The starting design was a 63-residue minibinder modelled against a bacterial 4-carboxymuconolactone decarboxylase. Binding was judged by computer throughout, so every structure and outcome here is a prediction rather than a measurement.

Target sequence: MGEKFIEGLEVRKAVLGVEHVERSLNNANDFNMAMQELVTEYCWGEVWTRPGLERRERSLLNLAMITALNRPHELKLHVRGALNNGLSKEEIKEVFLQCAIYCGVPAAIDSFRTAQQVFDEMEENK

Starting binder: RVYEVPPRNWRYLYERAGGRPRRFIRNHQRSVRLMKEAAERAGSDRVLEDPAVVRRIAEEAAA

Backbone model:
């Protein structure tokens, strides 16, 4: 029952980074607790741990889906996560170019802009 | 400042919570608070480099 949760935390930490996970746990409260449980157990502990796709492939999928859903905050997290999983800026560019065709140019342009912000932030904070 | 609970302490806090996510999250939050308080009393985050200090904090957090 609870093993999925702790496994999910480890995967979440490996993909999105320790700082993000620590901040998320520290910000948990009575309002959002059920969502923290759901995301950690079923997203990270159940789906991300399946052997059929590697973490980098799952990051590619997330970048595309989040672009289609137009969720910039989540996109920033997953651009950082993609880089942590060994994706290059060139690979991220190719995802967003594909999205321009299948999700629409405006959504893809927003994703290029958001990714550039992440790249700039990571370079400035070195 | 983000205080990281060491991986060994995550497992300890999780086991003490009986594998219950809500209880683990609250124990983890208490552990972070106690770590911050210990660093403030010492005037340095270096106090948290001592494994015995961090272990005692985890034990108190889960009590």
């Amino acid at each position: 029952m609870g093993e999925k949760f702790i496994e999910g935390l480890e995967v979440r930490k490996a993909v999105l980074g320790v700082e993000h996970v620590e901040r998320s746990l520290n910000n948990a409260n009575d309002f959002n607790m059920a969502m923290q449980e759901l995301v950690t157990e079923y997203c990270w502990g159940e789906v991300w741990t399946r052997p059929g796709l590697e973490r980098r492939e799952r990051s590619l999928l997330n970048l595309a889906m989040i672009t289609a859903l137009n969720r910039p905050h989540e996109l920033k997290l997953h651009v950082r996560g993609a880089l942590n999983n060994g994706l290059s800026k060139e690979e991220i560019k190719e995802v967003f170019l594909q999205c321009a065709i299948y999700c629409g140019v405006p959504a893809a342009i927003d994703s290029f802009r958001t990714a550039q912000q992440v790249f700039d932030e990571m370079e400035e904070n070195k | 400042r983000v205080y990281e609970v060491p991986p060994r302490n995550w497992r300890y806090l999780y086991e003490r919570a009986g594998g219950r996510p809500r209880r683990f999250i609250r124990n983890h939050q208490r552990s972070v608070r106690l770590m911050k308080e210990a660093a403030e009393r010492a005037g340095s985050d270096r106090v948290l480099e001592d494994p015995a200090v961090v272990r005692r904090i985890a034990e108190e957090a889960a009590a």

The binder laid an N-terminal loop and two helices across a mostly helical surface. The loop ran past the target's Val18, Glu19 and Glu22. In helix 1, Trp10 and Tyr14 covered the target's Phe5, Ile6 and Leu9, while helix 2 stretched from the target's Glu37 and Met33 to its Leu25 and Asn26. Each trial mutated the template, meaning the best binder so far, and was compared with it.

## Trial 1: R22Q, I25L, R26M

In helix 2, Arg22 had packed on the target's Met33 and formed a salt bridge with its Glu37. Ile25 lay against the target's Phe5 and Met33, and Arg26 had no steady partner. The variant was expected to reduce affinity, and the template stayed.

No reliable pose emerged. Glutamine cannot form a salt bridge and leucine branches differently from isoleucine, so either could have loosened this patch.

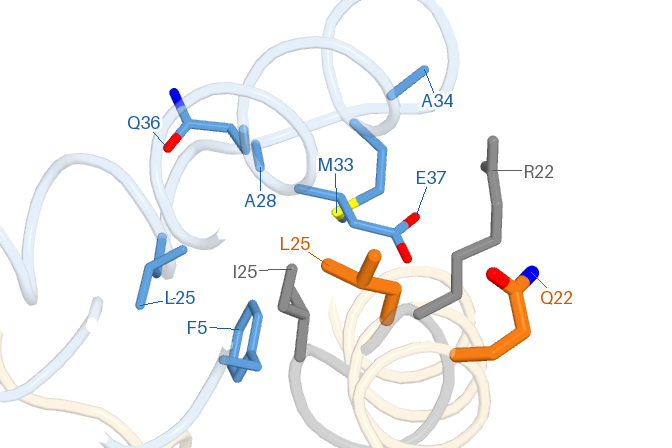
I25L and R22Q near the target's Phe5, Met33 and Glu37, with old side chains gray, new ones orange and target residues blue. Here and below, any dashes link polar atoms that lie close in one sampled model; the text goes by what most predictions agree on, which may be fewer bonds.

## Trial 2: Y3T, E4H, V5R

In the binder's loop, Tyr3 had grazed the target's Glu22, Glu4 rested on its Val18 and Glu22, and the Val5 backbone hydrogen-bonded to that same glutamate. Affinity was expected to remain about the same, so the mutations were not kept.

None of the new residues touched the target steadily, suggesting that this stretch had contributed little so far.

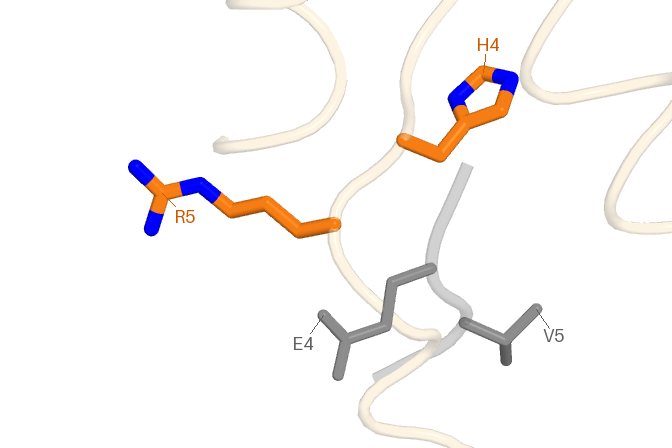
E4H and V5R, with the old binder overlaid on the new pose and no target residue close enough to draw.

## Trial 3: E4V, W10T

Besides replacing the loop's Glu4, beside the target's Val18 and Glu22, this trial changed Trp10 in helix 1. That ring had packed on the target's Leu9 and Val21 and hydrogen-bonded to its Glu22. The pair was expected to reduce affinity and was dropped.

The binder could not be placed with confidence. Threonine, short and uncharged, may have offered too little in exchange for the ring, though E4V could also have contributed.

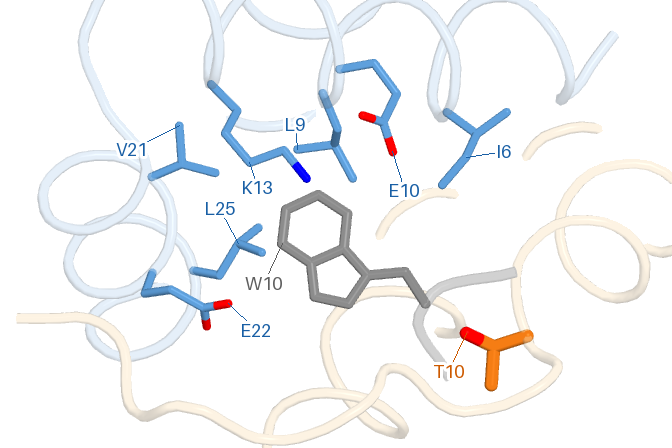
W10T, overlaid on the template's pose, near the target's Leu9, Lys13, Val21 and Glu22.

## Trial 4: V2F, W10D, H28L

The loop's Val2 had touched the target's Glu19 and Glu22, and Trp10 its Leu9, Val21 and Glu22. In helix 2, His28 hydrogen-bonded to the target's Glu22 and leaned on its Leu25. Together the mutations were expected to enhance affinity, and the variant became the template.

Phe2 kept the valine's contacts and also reached the target's Arg23. Asp10 still touched the target's Leu9 and formed a salt bridge with its Lys13, at the price of sitting near the like-charged Glu22. Leu28 retained only the packing on the target's Leu25, while the binder's Arg26 and Gln29 gained contacts with the target's Met33 and Asn26, respectively. The salt bridge and wider packing plausibly outweighed the losses, but no mutation could be credited alone.

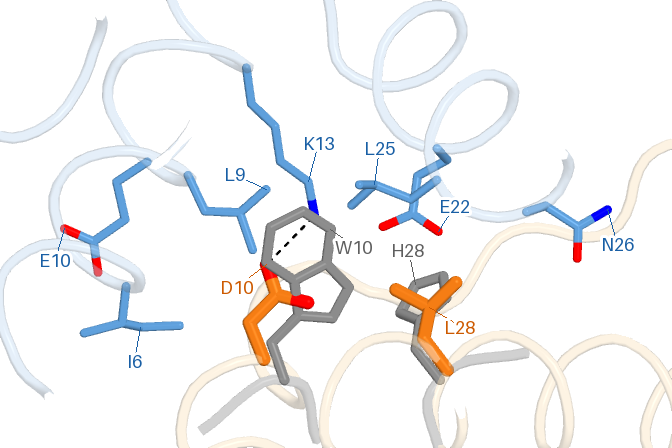
W10D and H28L beside the target's Leu9, Lys13, Glu22 and Leu25.

## Trial 5: E4N, V5H, Q29F

The binder's Glu4 and Val5 still lay along the target's Glu22. In helix 2, Gln29 hydrogen-bonded to the target backbone at Leu25, Asn26 and Ala28. This combination was expected to reduce affinity sharply and was discarded.

It gave no dependable pose. A phenyl ring cannot replace the amide's hydrogen bonds, making Q29F a likely cause, although the loop changed too.

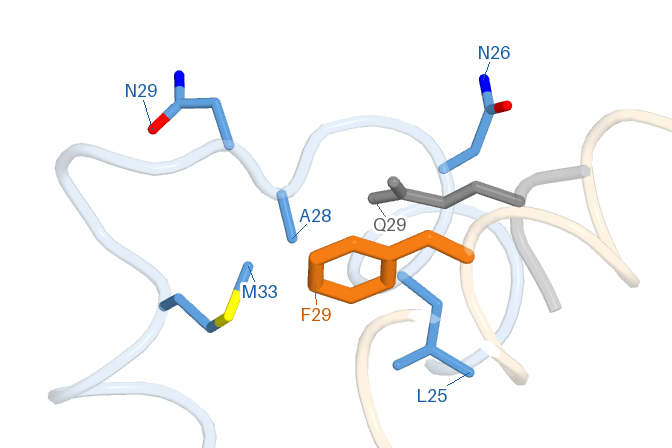
Q29F near the target's Leu25, Asn26 and Ala28.

## Trial 6: G19K

Gly19, in the turn between binder helices 1 and 2, had only brushed the target's Met1 and Gly2. Lysine here was expected to reduce affinity greatly, leaving the template in place.

The pose became uncertain, which such faint contacts did not explain. Glycine adopts backbone angles that other residues resist, and the turn may have depended on that.

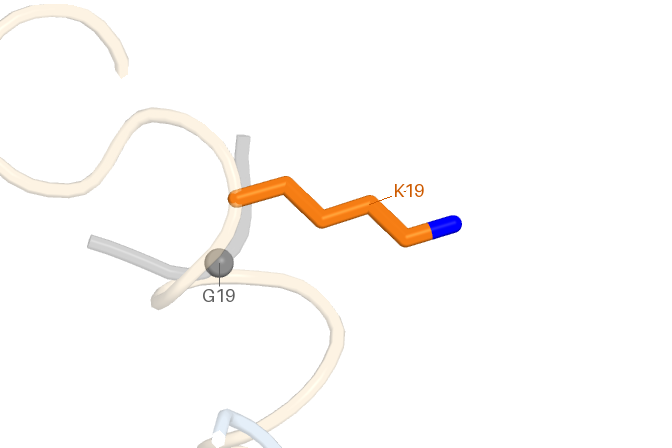
G19K, overlaid on the template's pose, with no target residue in drawing range.

## Trial 7: V5E, R11I

Val5 had bonded through its backbone to the target's Glu22. Arg11, in helix 1, formed a salt bridge with the target's Glu3 and packed on its Ile6. The mutations were expected to reduce affinity substantially and were not retained.

No convincing complex was predicted. Adding an acid and removing a base both made the binder more negative, probably a poor match for a surface so rich in glutamate.

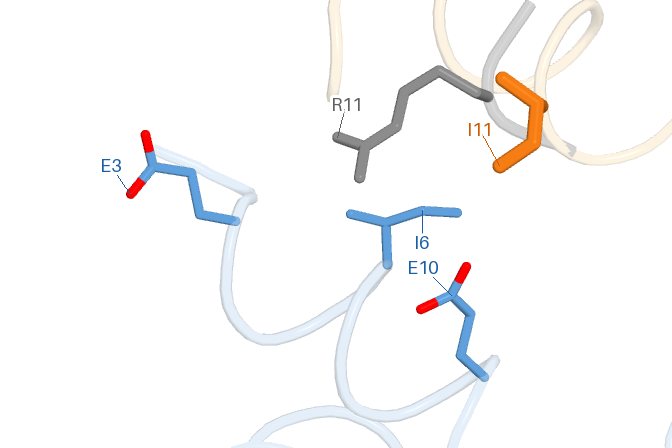
R11I next to the target's Glu3, Ile6 and Glu10.

## Trial 8: P7S, L28H

Pro7, at the start of helix 1, had packed on the target's Val18, and Leu28 on its Leu25. This pair, which restored the original histidine, was expected to enhance affinity and was carried forward.

Ser7 hydrogen-bonded to the target's Lys13 and Glu22. His28 regained its hydrogen bond to that glutamate and packed on both it and the target's Leu25. Meanwhile Phe2 left the target's Glu19, and Val5 lost its backbone bond. Polar partners for the target's charged groups may explain the gain, though the two mutations were not separated.

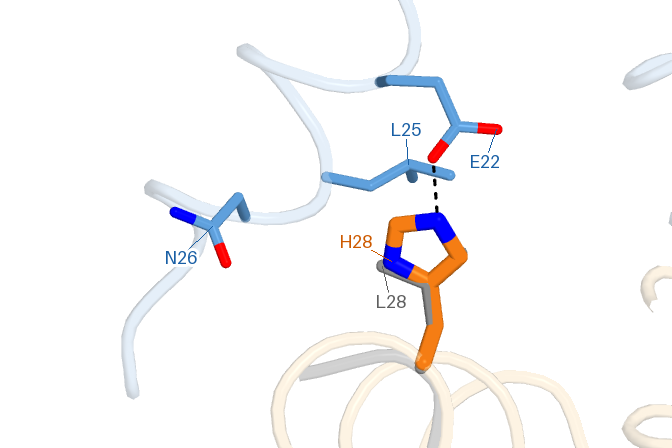
L28H beside the target's Glu22, Leu25 and Asn26.

## Trial 9: E4I

By now the loop's Glu4 barely reached the target's Val18. Isoleucine in its place was expected to enhance affinity, and this variant took over as the template.

Ile4 packed on the target's Glu19 and Glu22, and Phe2 settled against its Glu22, Arg23 and Asn26. Ser7 lost its hydrogen bond to the target's Glu22, His28 its packing there, and Val32 most of its contact with the target's Asn26. The mutation probably removed repulsion between acids while supplying a nonpolar side chain to lie along the glutamates' carbon stems.

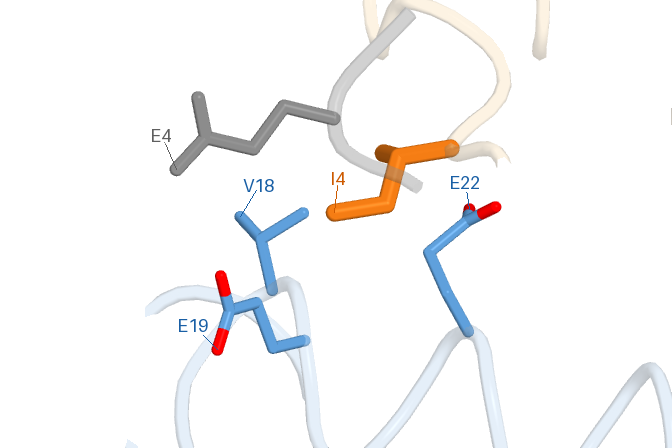
E4I near the target's Val18, Glu19 and Glu22, with the old binder overlaid on the new pose.

## Trial 10: F24L, V32T

In helix 2, Phe24 had packed on the target's Phe5 and Leu9, while Val32 just skimmed its Asn26. The variant was expected to reduce affinity markedly and was set aside.

It had no well-defined pose. Leucine may have been too small to fill the ring's hydrophobic site, but V32T could have shared the responsibility.

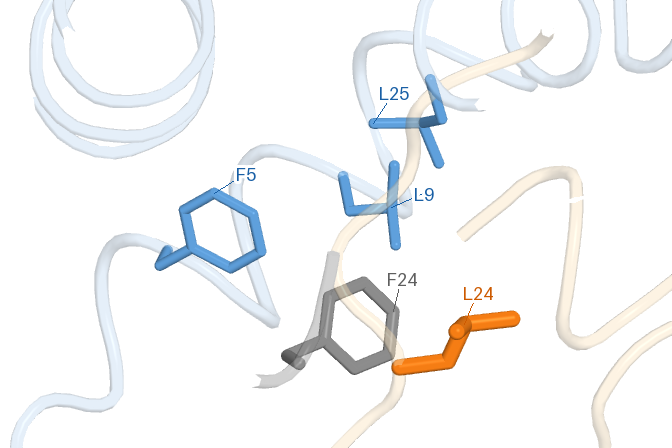
F24L, overlaid on the template's pose, facing the target's Phe5, Leu9 and Leu25.

## Trial 11: Y12F

Tyr12, in helix 1, had made no steady contact with the target. Removing its hydroxyl was expected to reduce affinity sharply, so tyrosine stayed.

The binder no longer docked convincingly. The contacts offered no explanation, though the hydroxyl may have supported the binder's own fold.

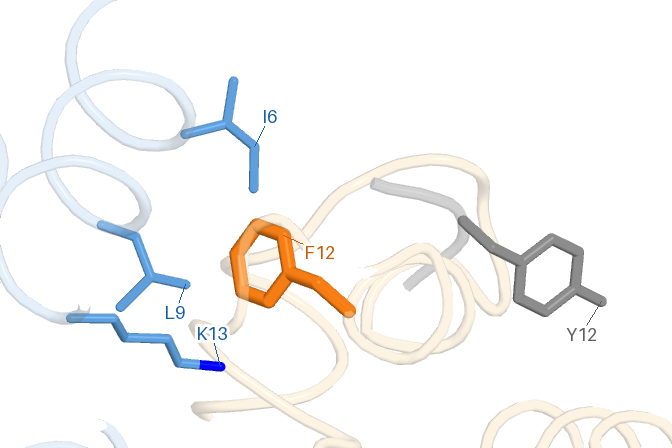
Y12F, overlaid on the template's pose, with the target's Ile6, Leu9 and Lys13.

## Trial 12: Y12F, F24L, R41E

Of these binder residues, only Phe24 had a steady hold on the target, at Phe5 and Leu9. Tyr12 and helix 2's Arg41 had none. The set was expected to reduce affinity greatly and was not adopted.

Leu24 touched the target's Phe5 but no longer its Leu9, and Phe12 and Glu41 found no partners. Pro21 lost the target's Glu37, and Val5 lost its backbone bond to the target's Glu22, which the template had recovered. Thinner packing may have mattered, but Y12F alone had already brought a large predicted loss.

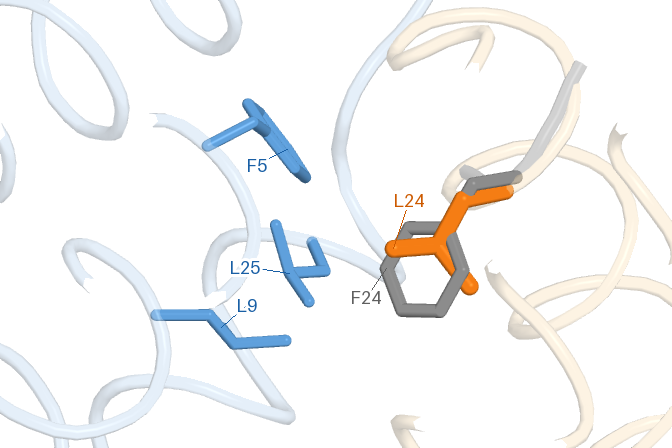
F24L with the target's Phe5, Leu9 and Leu25.

## Trial 13: I4Y, V5R

The loop's Ile4 had rested on the target's Glu19 and Glu22, with the Val5 backbone bonded to the latter. These mutations were expected to reduce affinity steeply, and the template held.

Tyr4 and Arg5 only grazed the target's Glu22. Pro6 and His28 now packed on it, and Asp10 was no longer close to it, but His28 lost its hydrogen bond and Phe2 left the target's Asn26. The bulkier residues seemingly unseated the loop. V5R had been tolerated within trial 2, perhaps because the loop then had less to lose.

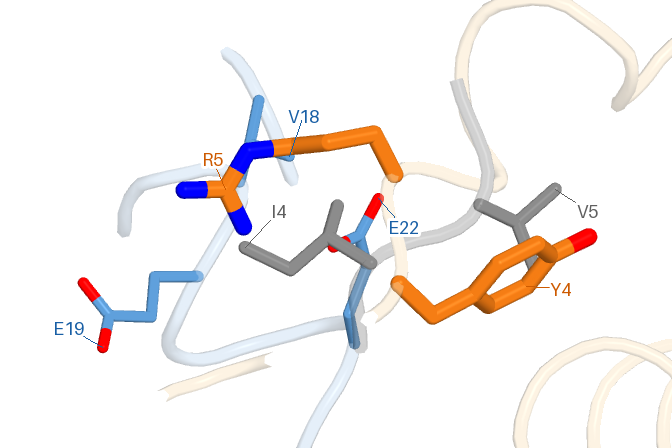
I4Y and V5R near the target's Val18, Glu19 and Glu22.

## Trial 14: F24L, V32T, R41E

All three sites lay in helix 2: Phe24 against the target's Phe5 and Leu9, Val32 at the fringe of its Asn26, and Arg41 without a steady contact. The combination was expected to reduce affinity severely and was dropped.

As in trial 10, no trustworthy pose was found, so the added charge reversal evidently did not compensate for the other mutations.

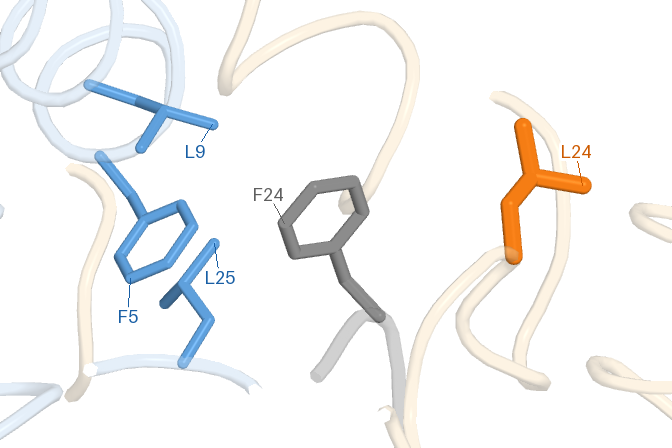
F24L, overlaid on the template's pose, beside the target's Phe5, Leu9 and Leu25.

## Trial 15: N9A, V32T

Asn9, in helix 1, had no lasting target contact, and Val32 scarcely touched the target's Asn26. The pair was expected to reduce affinity and was not kept.

Ala9 made no contact either, but Thr32 packed on and hydrogen-bonded to the target's Asn26. Gln29, however, lost its bond to that residue's backbone, and Val5 its bond to the target's Glu22. The new hydrogen bond may have come at the expense of better ones.

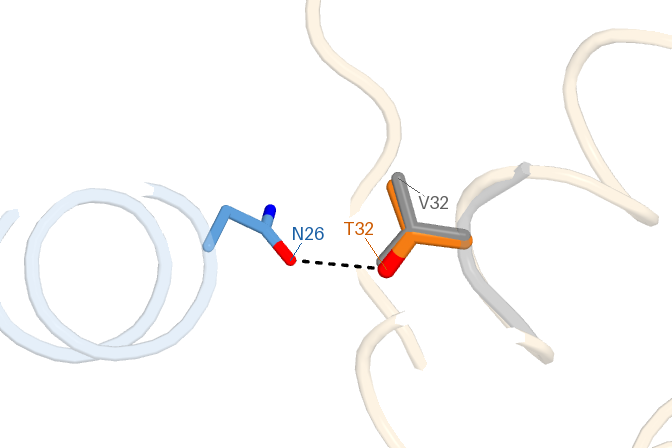
V32T next to the target's Asn26.

## Trial 16: V32T, R41E

In helix 2, Val32 had only a marginal contact with the target's Asn26, and Arg41 had no stable partner. Changing both was expected to reduce affinity substantially, and the template remained.

The pose was unreliable even with Phe24 intact, and lost contacts could hardly account for that. Threonine's modest helix preference or the extra negative charge may have played a part.

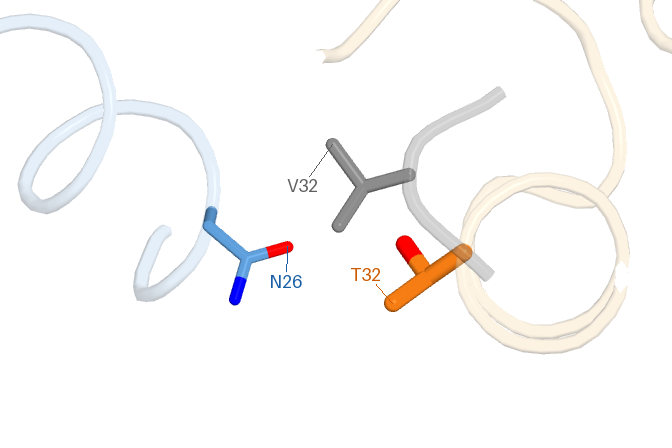
V32T, overlaid on the template's pose, near the target's Asn26.

## Trial 17: F24L, K36R

Phe24 had covered the target's Phe5 and Leu9, whereas Lys36, further along helix 2, touched nothing consistently. This variant was expected to reduce affinity greatly and was discarded.

No confident placement emerged. Since K36R preserved the charge at a noncontacting site, losing the ring seemed the likelier cause, though F24L was never tested alone.

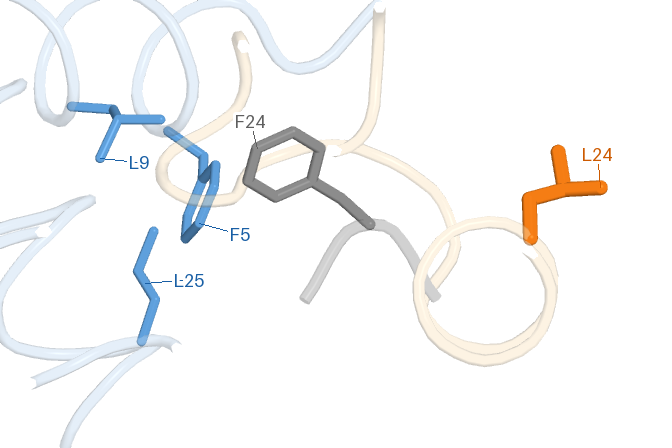
F24L, overlaid on the template's pose, opposite the target's Phe5, Leu9 and Leu25.

## The final design and what the target favors

The best design came from trial 9. It carried V2F, E4I, P7S and W10D, with His28 restored. Its interface was predicted with confidence, and it was expected to bind far more strongly than the starting design.

Final binder: RFYIVPSRNDRYLYERAGGRPRRFIRNHQRSVRLMKEAAERAGSDRVLEDPAVVRRIAEEAAA

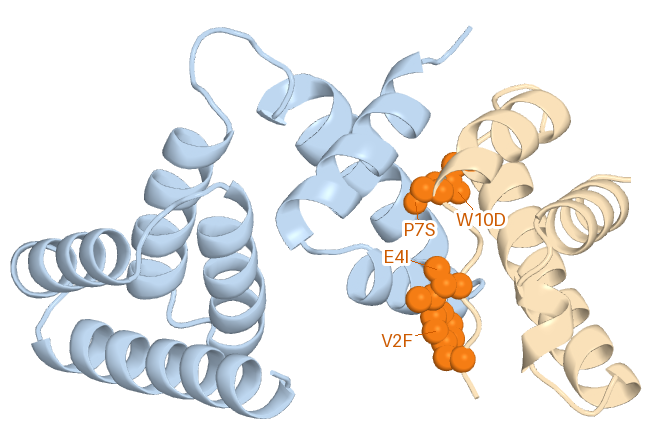
The final complex, with the target pale blue, the binder pale orange and side chains that differ from the start as orange spheres.

The predictions favored a hydrophobic center, with the binder's Tyr14, Pro21, Phe24 and Ile25 gathered on the target's Phe5 and its neighbors. Complementary charges surrounded it: Asp10 paired with the target's Lys13, and Arg11, Arg22 and Arg26 with its Glu3, Glu37 and Asp30, respectively. Hydrogen-bond donors suited binder positions 28 and 29, where histidine met the target's Glu22 and glutamine the backbone from its Leu25 to Ala28. In the loop, the predictions favored nonpolar side chains, Phe2 and Ile4, lying along the target's Glu22, with the Val5 backbone bonded to it. Only E4I was shown to help on its own; the other preferences rested on combined mutations or modelled contacts.

The predictions argued against an acid at binder position 4 and against bulky replacements at 4 and 5 together once the loop was seated. Every variant that shrank Phe24, removed Arg11 or Arg22, replaced Gln29 or put threonine at 32 also fared worse, although always alongside other mutations. They also favored leaving Tyr12 and Gly19 alone: neither had much contact with the target, yet a single mutation at either was expected to reduce affinity greatly.